# Side-chain preferences of a minibinder against the VASP WH1 domain

The starting design is a helical minibinder of 91 residues that lays its first two helices against the WH1 domain of dog vasodilator-stimulated phosphoprotein (VASP). All structures and binding effects described here are computed, and none has been tested by experiment.

Target sequence: SETVICSSWATVMLYDDSNKRWLPAGTGPQSFSRVQIYHNPTANSFRVVGWKMQPDQQVVINCAIVRGIKYNQATPTFHQWRDARQVWGLNFGSKEDATQFAAAMASALEAL

Starting design: MSKSDLQDFLEFLKRQLEDITPEFDETMDILLKEVKRMFKKDKKIQKLVKQSKGLKDNMKDPKVYKKFKKLYKKLIKRVKKVIDKMPDDNQ

Predicted complex (target, then binder):
């Protein structure tokens, strides 16, 4: 089964190209999510999964980490990347959370 | 939310202390609103959140910034006290 290789706190954002702005992922009031990187050792695959703590642990991101992802650390606390259809952003609650997540993402990309 | 989930959140609140700047940003606003919702029944937490948010427009004043950090530290201590009184996850 999957293991957690990283756990950070961030607000999860999606880029709205129509209005050229970042919007919170999910519904309801904007809140911090616990964002984790999962590793499936049998498949050697990784994914980013995030849940809002409120209202009822809504899943706001479940995004496979694939080879060739360009992970952009736009600021020390805001990182972004693109998958096939969406541009994801993580607005980390602290620099430590951001640094930890970036290191885990780099490790995942190296292992692929 | 379990006690261990809230303990993890408390450690996150502590990390924020190192990142507080004179600019009251959207991240801090979201955080304080979330603490308000999580600890709705605790009158001391509600008061501390209200006092902290009341300082947001004046954070460029060094005296206001220091007061905000002091209030935030008190908030962390009160949140810890509330969490410590919760029953453990395995009951």
């Amino acid at each position: 089964s999957e293991t957690v290789i990283c756990s950070s706190w961030a607000t999860v954002m999606l880029y709205d190209d129509s209005n050229k702005r970042w919007l919170p992922a999910g519904t309801g009031p904007q809140s911090f999510s616990r964002v984790q990187i999962y590793h499936n050792p049998t498949a050697n695959s990784f994914r980013v999964v995030g849940w809002k703590m409120q209202p009822d642990q809504q899943v706001v991101i479940n995004c496979a980490i694939v080879r060739g992802i360009k992970y952009n650390q736009a600021t020390p606390t805001f990182h972004q990347w693109r998958d096939a259809r969406q541009v994801w952003g993580l607005n980390f609650g602290s620099k430590e959370d951001a640094t930890q997540f970036a290191a885990a993402m780099a490790s995942a990309l190296e292992a692929l | 939310m379990s006690k261990s989930d809230l303990q993890d959140f408390l450690e996150f609140l502590k990390r924020q202390l190192e990142d507080i700047t004179p600019e009251f940003d959207e991240t801090m606003d979201i955080l304080l609103k979330e603490v308000k919702r999580m600890f709705k029944k605790d009158k001391k937490i509600q008061k501390l959140v209200k006092q902290s948010k009341g300082l947001k427009d004046n954070m460029k004043d060094p005296k206001v910034y220091k007061k905000f950090k002091k209030l935030y530290k008190k908030l962390i201590k009160r949140v810890k006290k509330v969490i410590d009184k919760m029953p453990d996850d395995n009951q």

On the binder's helix 1, F9 and F12 pack against target W9, with F12 also reaching target F32, G93 and D97. To one side, D5 and D8 form salt bridges with target R34. To the other, R15 pairs with target D97, while Q16 and D19 hydrogen-bond to the backbone of target G93 and K95, respectively. Helix 2 places T27, I30 and L31 against target F32, and E34, R37 and M38 against nearby loops. Throughout, residues belong to the binder unless assigned to the target.

## Helix 1 and the target surface around G93

The first mutant, R15H with T27I, is predicted to bind worse than the start. H15 gives up the arginine's salt bridge to target D97 and its packing on target E96, and D19 loses its backbone hydrogen bond. I27 keeps target F32 and adds target G93. The lost charge pairing is a plausible cause, although the two mutations are not separated.

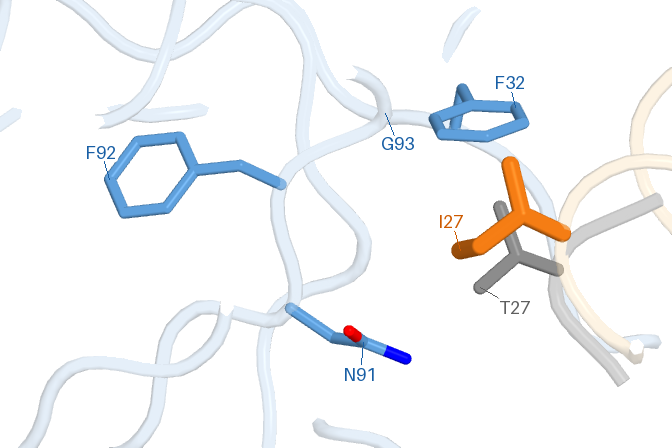
T27I beside target F32, N91 and G93, with the old side chain in gray, the new one in orange and target residues in blue. Here and below, any dashes link polar atoms that lie close in one sampled model; a bond that most other predictions lack is treated as absent in the text.

D19W alone comes out far behind the start in the prediction. The aspartate hydrogen-bonds to the backbone of target K95, whereas the tryptophan mutant cannot be placed reliably on the target. Target K95 begins a helix, where exposed backbone NH groups generally suit a small acceptor, and a bulky indole probably cannot fill that role.

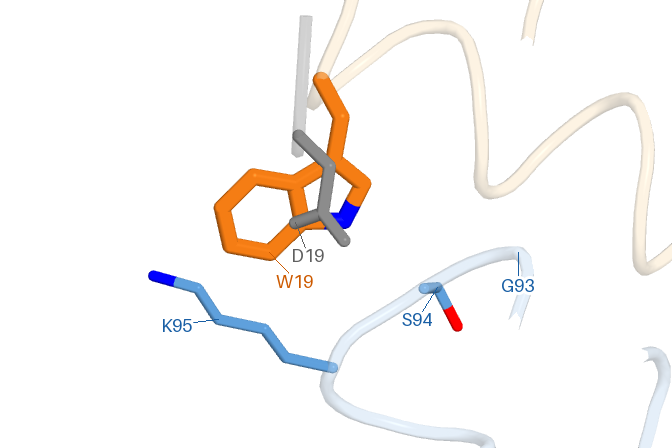
D19W with target G93, S94 and K95.

Combining F9R with R15F is predicted to be severely damaging. No dependable binding arrangement emerges, so only the original contacts can be interpreted. A charge replaces the ring that packs on target W9, and a ring replaces the charge that pairs with target D97. Either mismatch could be responsible.

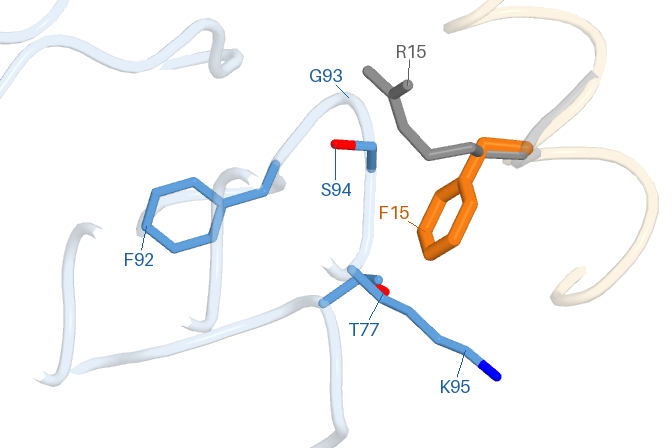
R15F near target T77, F92, G93, S94 and K95, with the old binder laid onto the new pose.

The mutant carrying F12W and D19W scores far below the start, and its position on the target is uncertain. Tryptophan may crowd the space that F12 occupies among target W9, F32 and G93. However, D19W causes a large drop by itself, so little can be concluded about position 12.

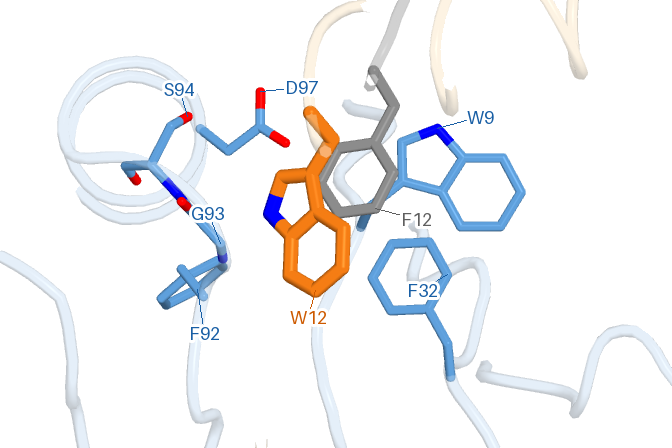
F12W among target W9, F32, G93 and D97.

F12Y together with M28K is predicted to bind far worse, again without a trustworthy pose. Tyrosine adds a hydroxyl to a largely nonpolar contact. M28, on helix 2, has no steady contact with the target, so lysine there might instead disturb the binder's own packing.

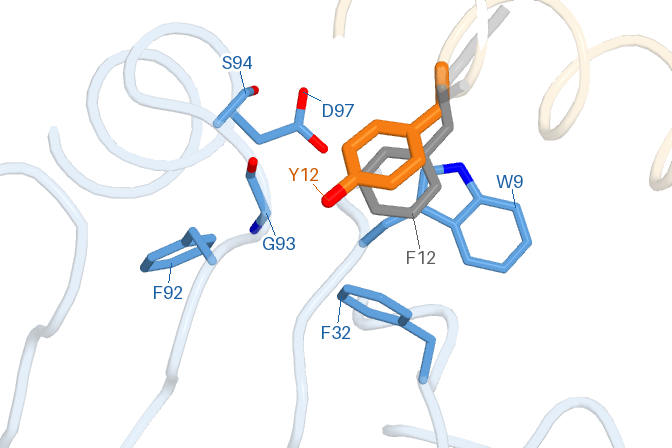
F12Y with target W9, F32, G93 and D97.

## Helix 2 and the target loop around F32

With D8Q and I30H, the design falls far behind in the prediction, and its docking is unresolved. Glutamine removes the charge with which D8 pairs with target R34. Histidine puts a polar ring where I30 packs on target T11, Q30, S31 and F32. Since both helices change, the cost cannot be assigned to either.

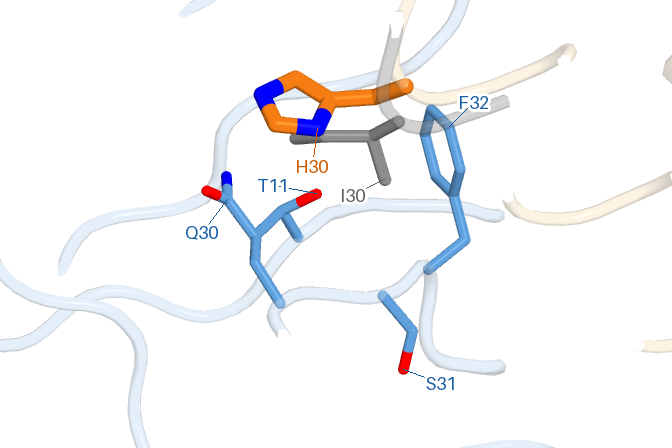
I30H beside target T11, Q30, S31 and F32.

L31I with E34F scores below the start. I31 still rests on target F32, but position 34 exchanges target S31 for target M53, and Q16 loses its hydrogen bond to target G93. New hydrogen bonds elsewhere, including one from R37 to target S31, apparently do not compensate.

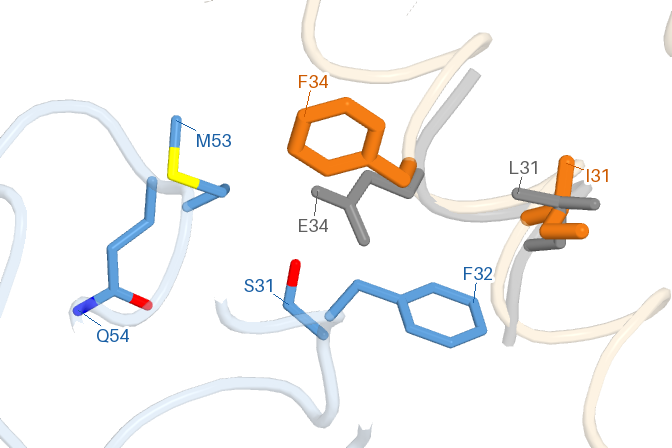
E34F and L31I with target S31, F32, M53 and Q54.

The pair I30M and R37L is predicted to be tolerated, scoring about level with the start, and is not retained. M30 preserves the isoleucine's loop contacts but loses target T11. L37 leaves target P29 and only grazes target Q54. Neither lost contact therefore seems essential.

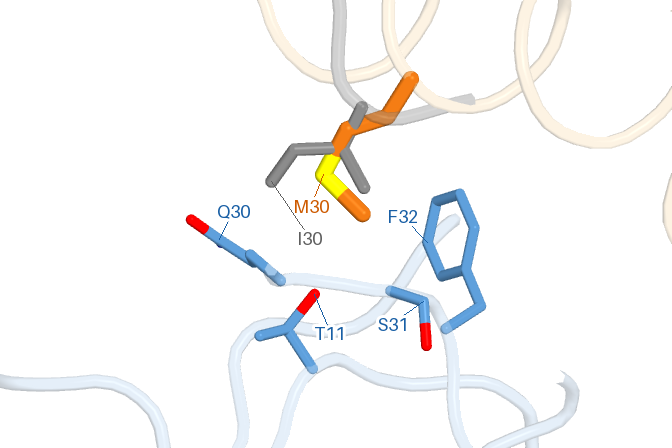
I30M alongside target T11, Q30, S31 and F32.

E34K combined with R37I is predicted to bind worse. Where glutamate packs on target S31, lysine hydrogen-bonds to it and to the backbone of target F32 and Q54. I37 scarcely reaches target P55, and E18 now lies near the like-charged target E96. That repulsion may contribute, but the added hydrogen bonds would hardly suggest a loss.

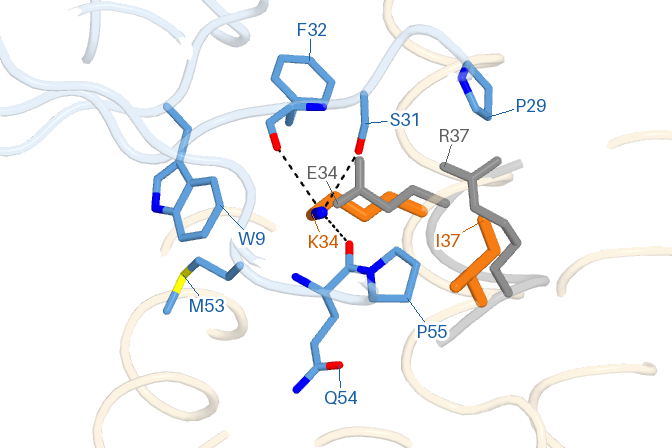
E34K and R37I with target P29, S31, F32, Q54 and P55.

## The target patch formed by G93, F32 and W9

Q16R is predicted to bind far better than the start and becomes the running best. Arginine keeps the glutamine's hydrogen bond to the backbone of target G93, and D19 gains packing on target K95. A long, positive donor may suit a backbone carbonyl near the acidic target E96 and D97, although these modest contact changes do not explain the size of the gain.

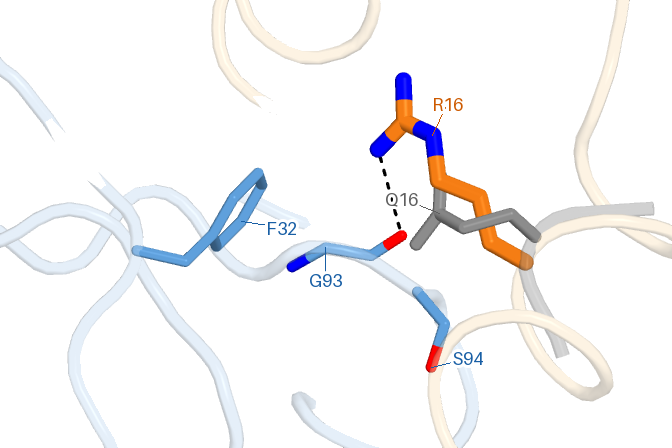
Q16R beside target F32, G93 and S94.

Adding F12M and L31I puts the design ahead in the prediction, and both are carried forward. M12 packs on target W9, F32 and G93 as the phenylalanine does, and I31 stays on target F32. F9 now also reaches target F32, and T27 hydrogen-bonds to target N91, while I30 loses target S31. Flexible methionine may let its neighbours settle around the target's rings, but its effect is not isolated from that of L31I.

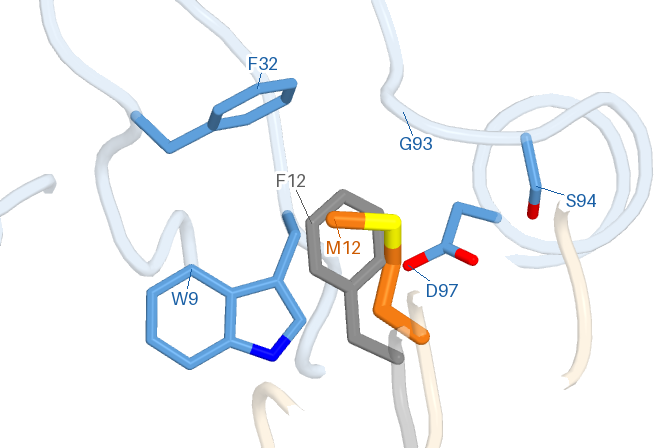
F12M among target W9, F32 and G93.

D5L with I30Q is predicted to be slightly advantageous, and both join the running best. Position 5 trades its salt bridge with target R34 for packing on target W9, leaving D8 to pair with that arginine. The binder's new Q30 loses target T11 but hydrogen-bonds to the backbone of target Q30 and still packs on target F32. Each mutation exchanges one interaction for another, which may explain the small margin.

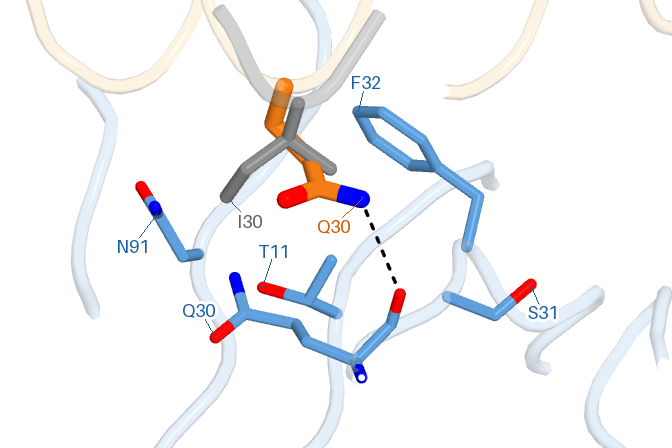
I30Q with target T11, Q30, S31, F32 and N91.

M1L and D8E together leave predicted binding essentially unchanged, so neither is kept. L1, in the N-terminal loop, retains target M53 and adds target Q54. E8 preserves the salt bridge to target R34 and the backbone hydrogen bond to target W9, while the aspartate's other hydrogen bond gives way to packing. Either acid appears to serve here.

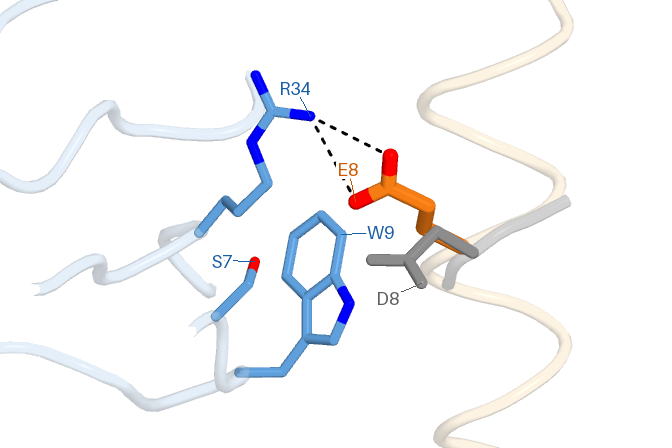
D8E beside target S7, W9 and R34.

The T27S and R78Q mutant scores about the same as the running best, which stays in place. Serine replaces packing on target G93 with a hydrogen bond to the backbone of target F92, plausibly an even exchange between small hydroxyl side chains. Position 78, on helix 4, has no lasting target contact in either form.

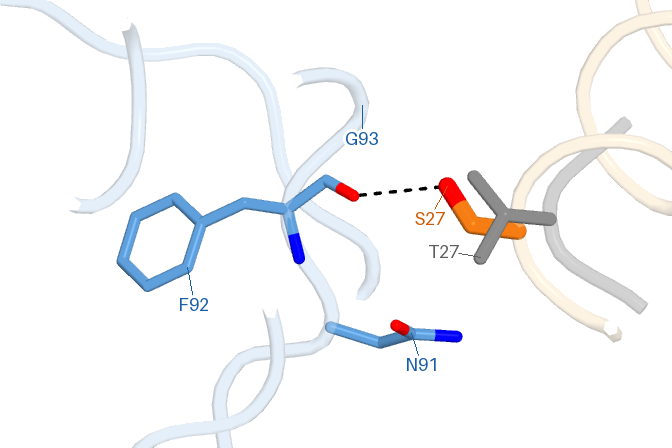
T27S with target N91, F92 and G93.

Introducing F9W and I31P is predicted to be damaging. The binder's W9 keeps target W9 and M53 but no longer touches target F32. P31 still packs on target F32, although proline tends to distort a helix. D8 loses its backbone hydrogen bond to target W9 and E34 its bond to target S31, suggesting that both helices sit less well.

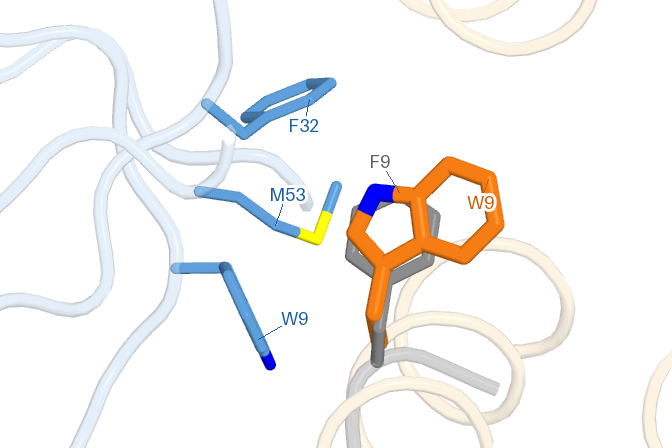
F9W among target W9, F32 and M53.

## Polar positions around the aromatic patch

D8Y paired with Q30V comes out behind the running best in the prediction. Tyrosine packs on target W9 and R34 but cannot form the salt bridge. Valine retains target F32 while losing both the packing and the hydrogen bond to target Q30. Extra packing by M1 and L5 does not seem to replace these polar interactions.

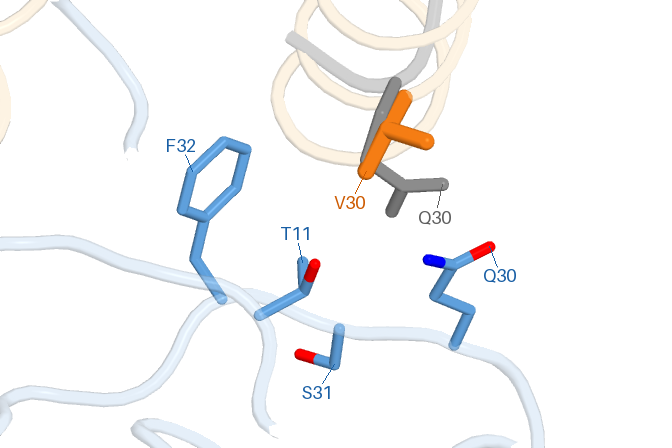
Q30V beside target T11, Q30, S31 and F32.

R16V with T27Y scores far below the running best. Local contacts hardly change: R16 only brushes target G93 and S94 in this background, as does valine, and Y27 packs on target G93 like threonine. Further away, F9 and M12 both lose target F32, and D8 loses its backbone hydrogen bond. The large tyrosine may displace the binder, or the arginine's charge may matter more than its contacts imply.

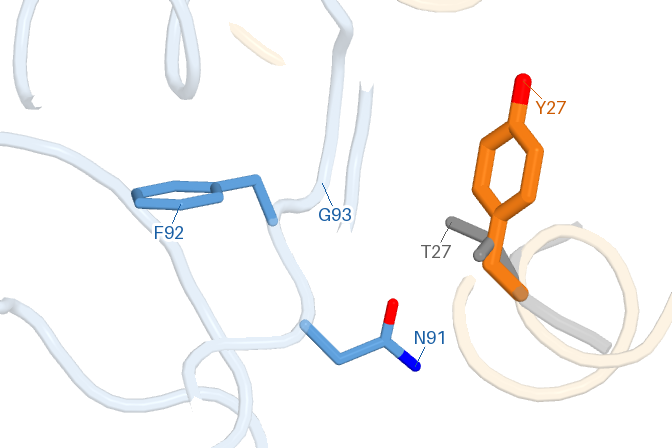
T27Y with target N91, F92 and G93.

The combination of D8V and D19Q is predicted to bind far worse. V8 packs on target W9 but loses the side-chain hydrogen bond to it and the salt bridge to target R34. Q19 keeps the backbone bond to target K95 and adds contacts with target S94 and E96. The contacts thus point to position 8, although removing the charge at 19 may also be costly.

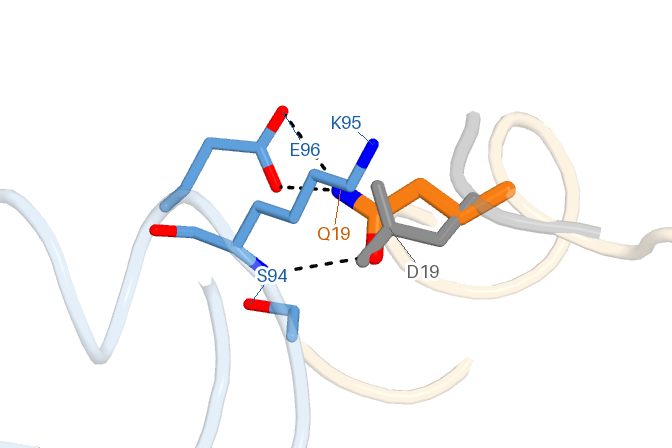
D19Q beside target S94, K95 and E96.

## The interface as a whole

The best design of the series carries D5L, F12M, Q16R, I30Q and L31I. It is predicted to bind far better than the start, and its interface is modelled with confidence.

Final design: MSKSLLQDFLEMLKRRLEDITPEFDETMDQILKEVKRMFKKDKKIQKLVKQSKGLKDNMKDPKVYKKFKKLYKKLIKRVKKVIDKMPDDNQ

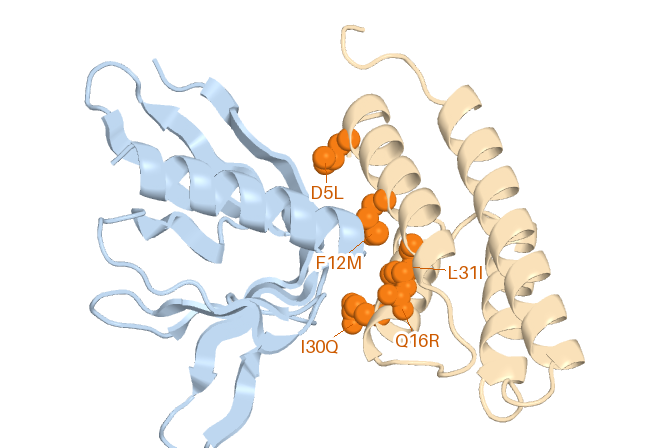
The final complex, with the target in pale blue, the binder in pale orange and side chains that differ from the start as orange spheres.

The predictions favor a nonpolar centre over target W9 and F32, supplied by L5, F9, M12 and I31, with M1 and M38 resting on target M53. Around this centre they favor an acid at position 8 for target R34, arginine at 15 for target D97, and aspartate at 19 for the backbone of target K95. Arginine at 16, near target G93, is the only gain traced to a single mutation. On helix 2, a small hydroxyl side chain suits position 27, position 30 accepts glutamine, isoleucine or methionine, and glutamate at 34 fares better than the mutants replacing it.

The clearest change to avoid is tryptophan at 19. On the less direct evidence of paired mutations, the predictions also disfavor larger rings at 9, 12 or 27, a charge at 9, histidine at 30, proline at 31, and loss of the charges at 8, 15 or 16. Overall, they favor moderately sized nonpolar side chains against the target's rings, flanked by matched charges and hydrogen bonds to its backbone.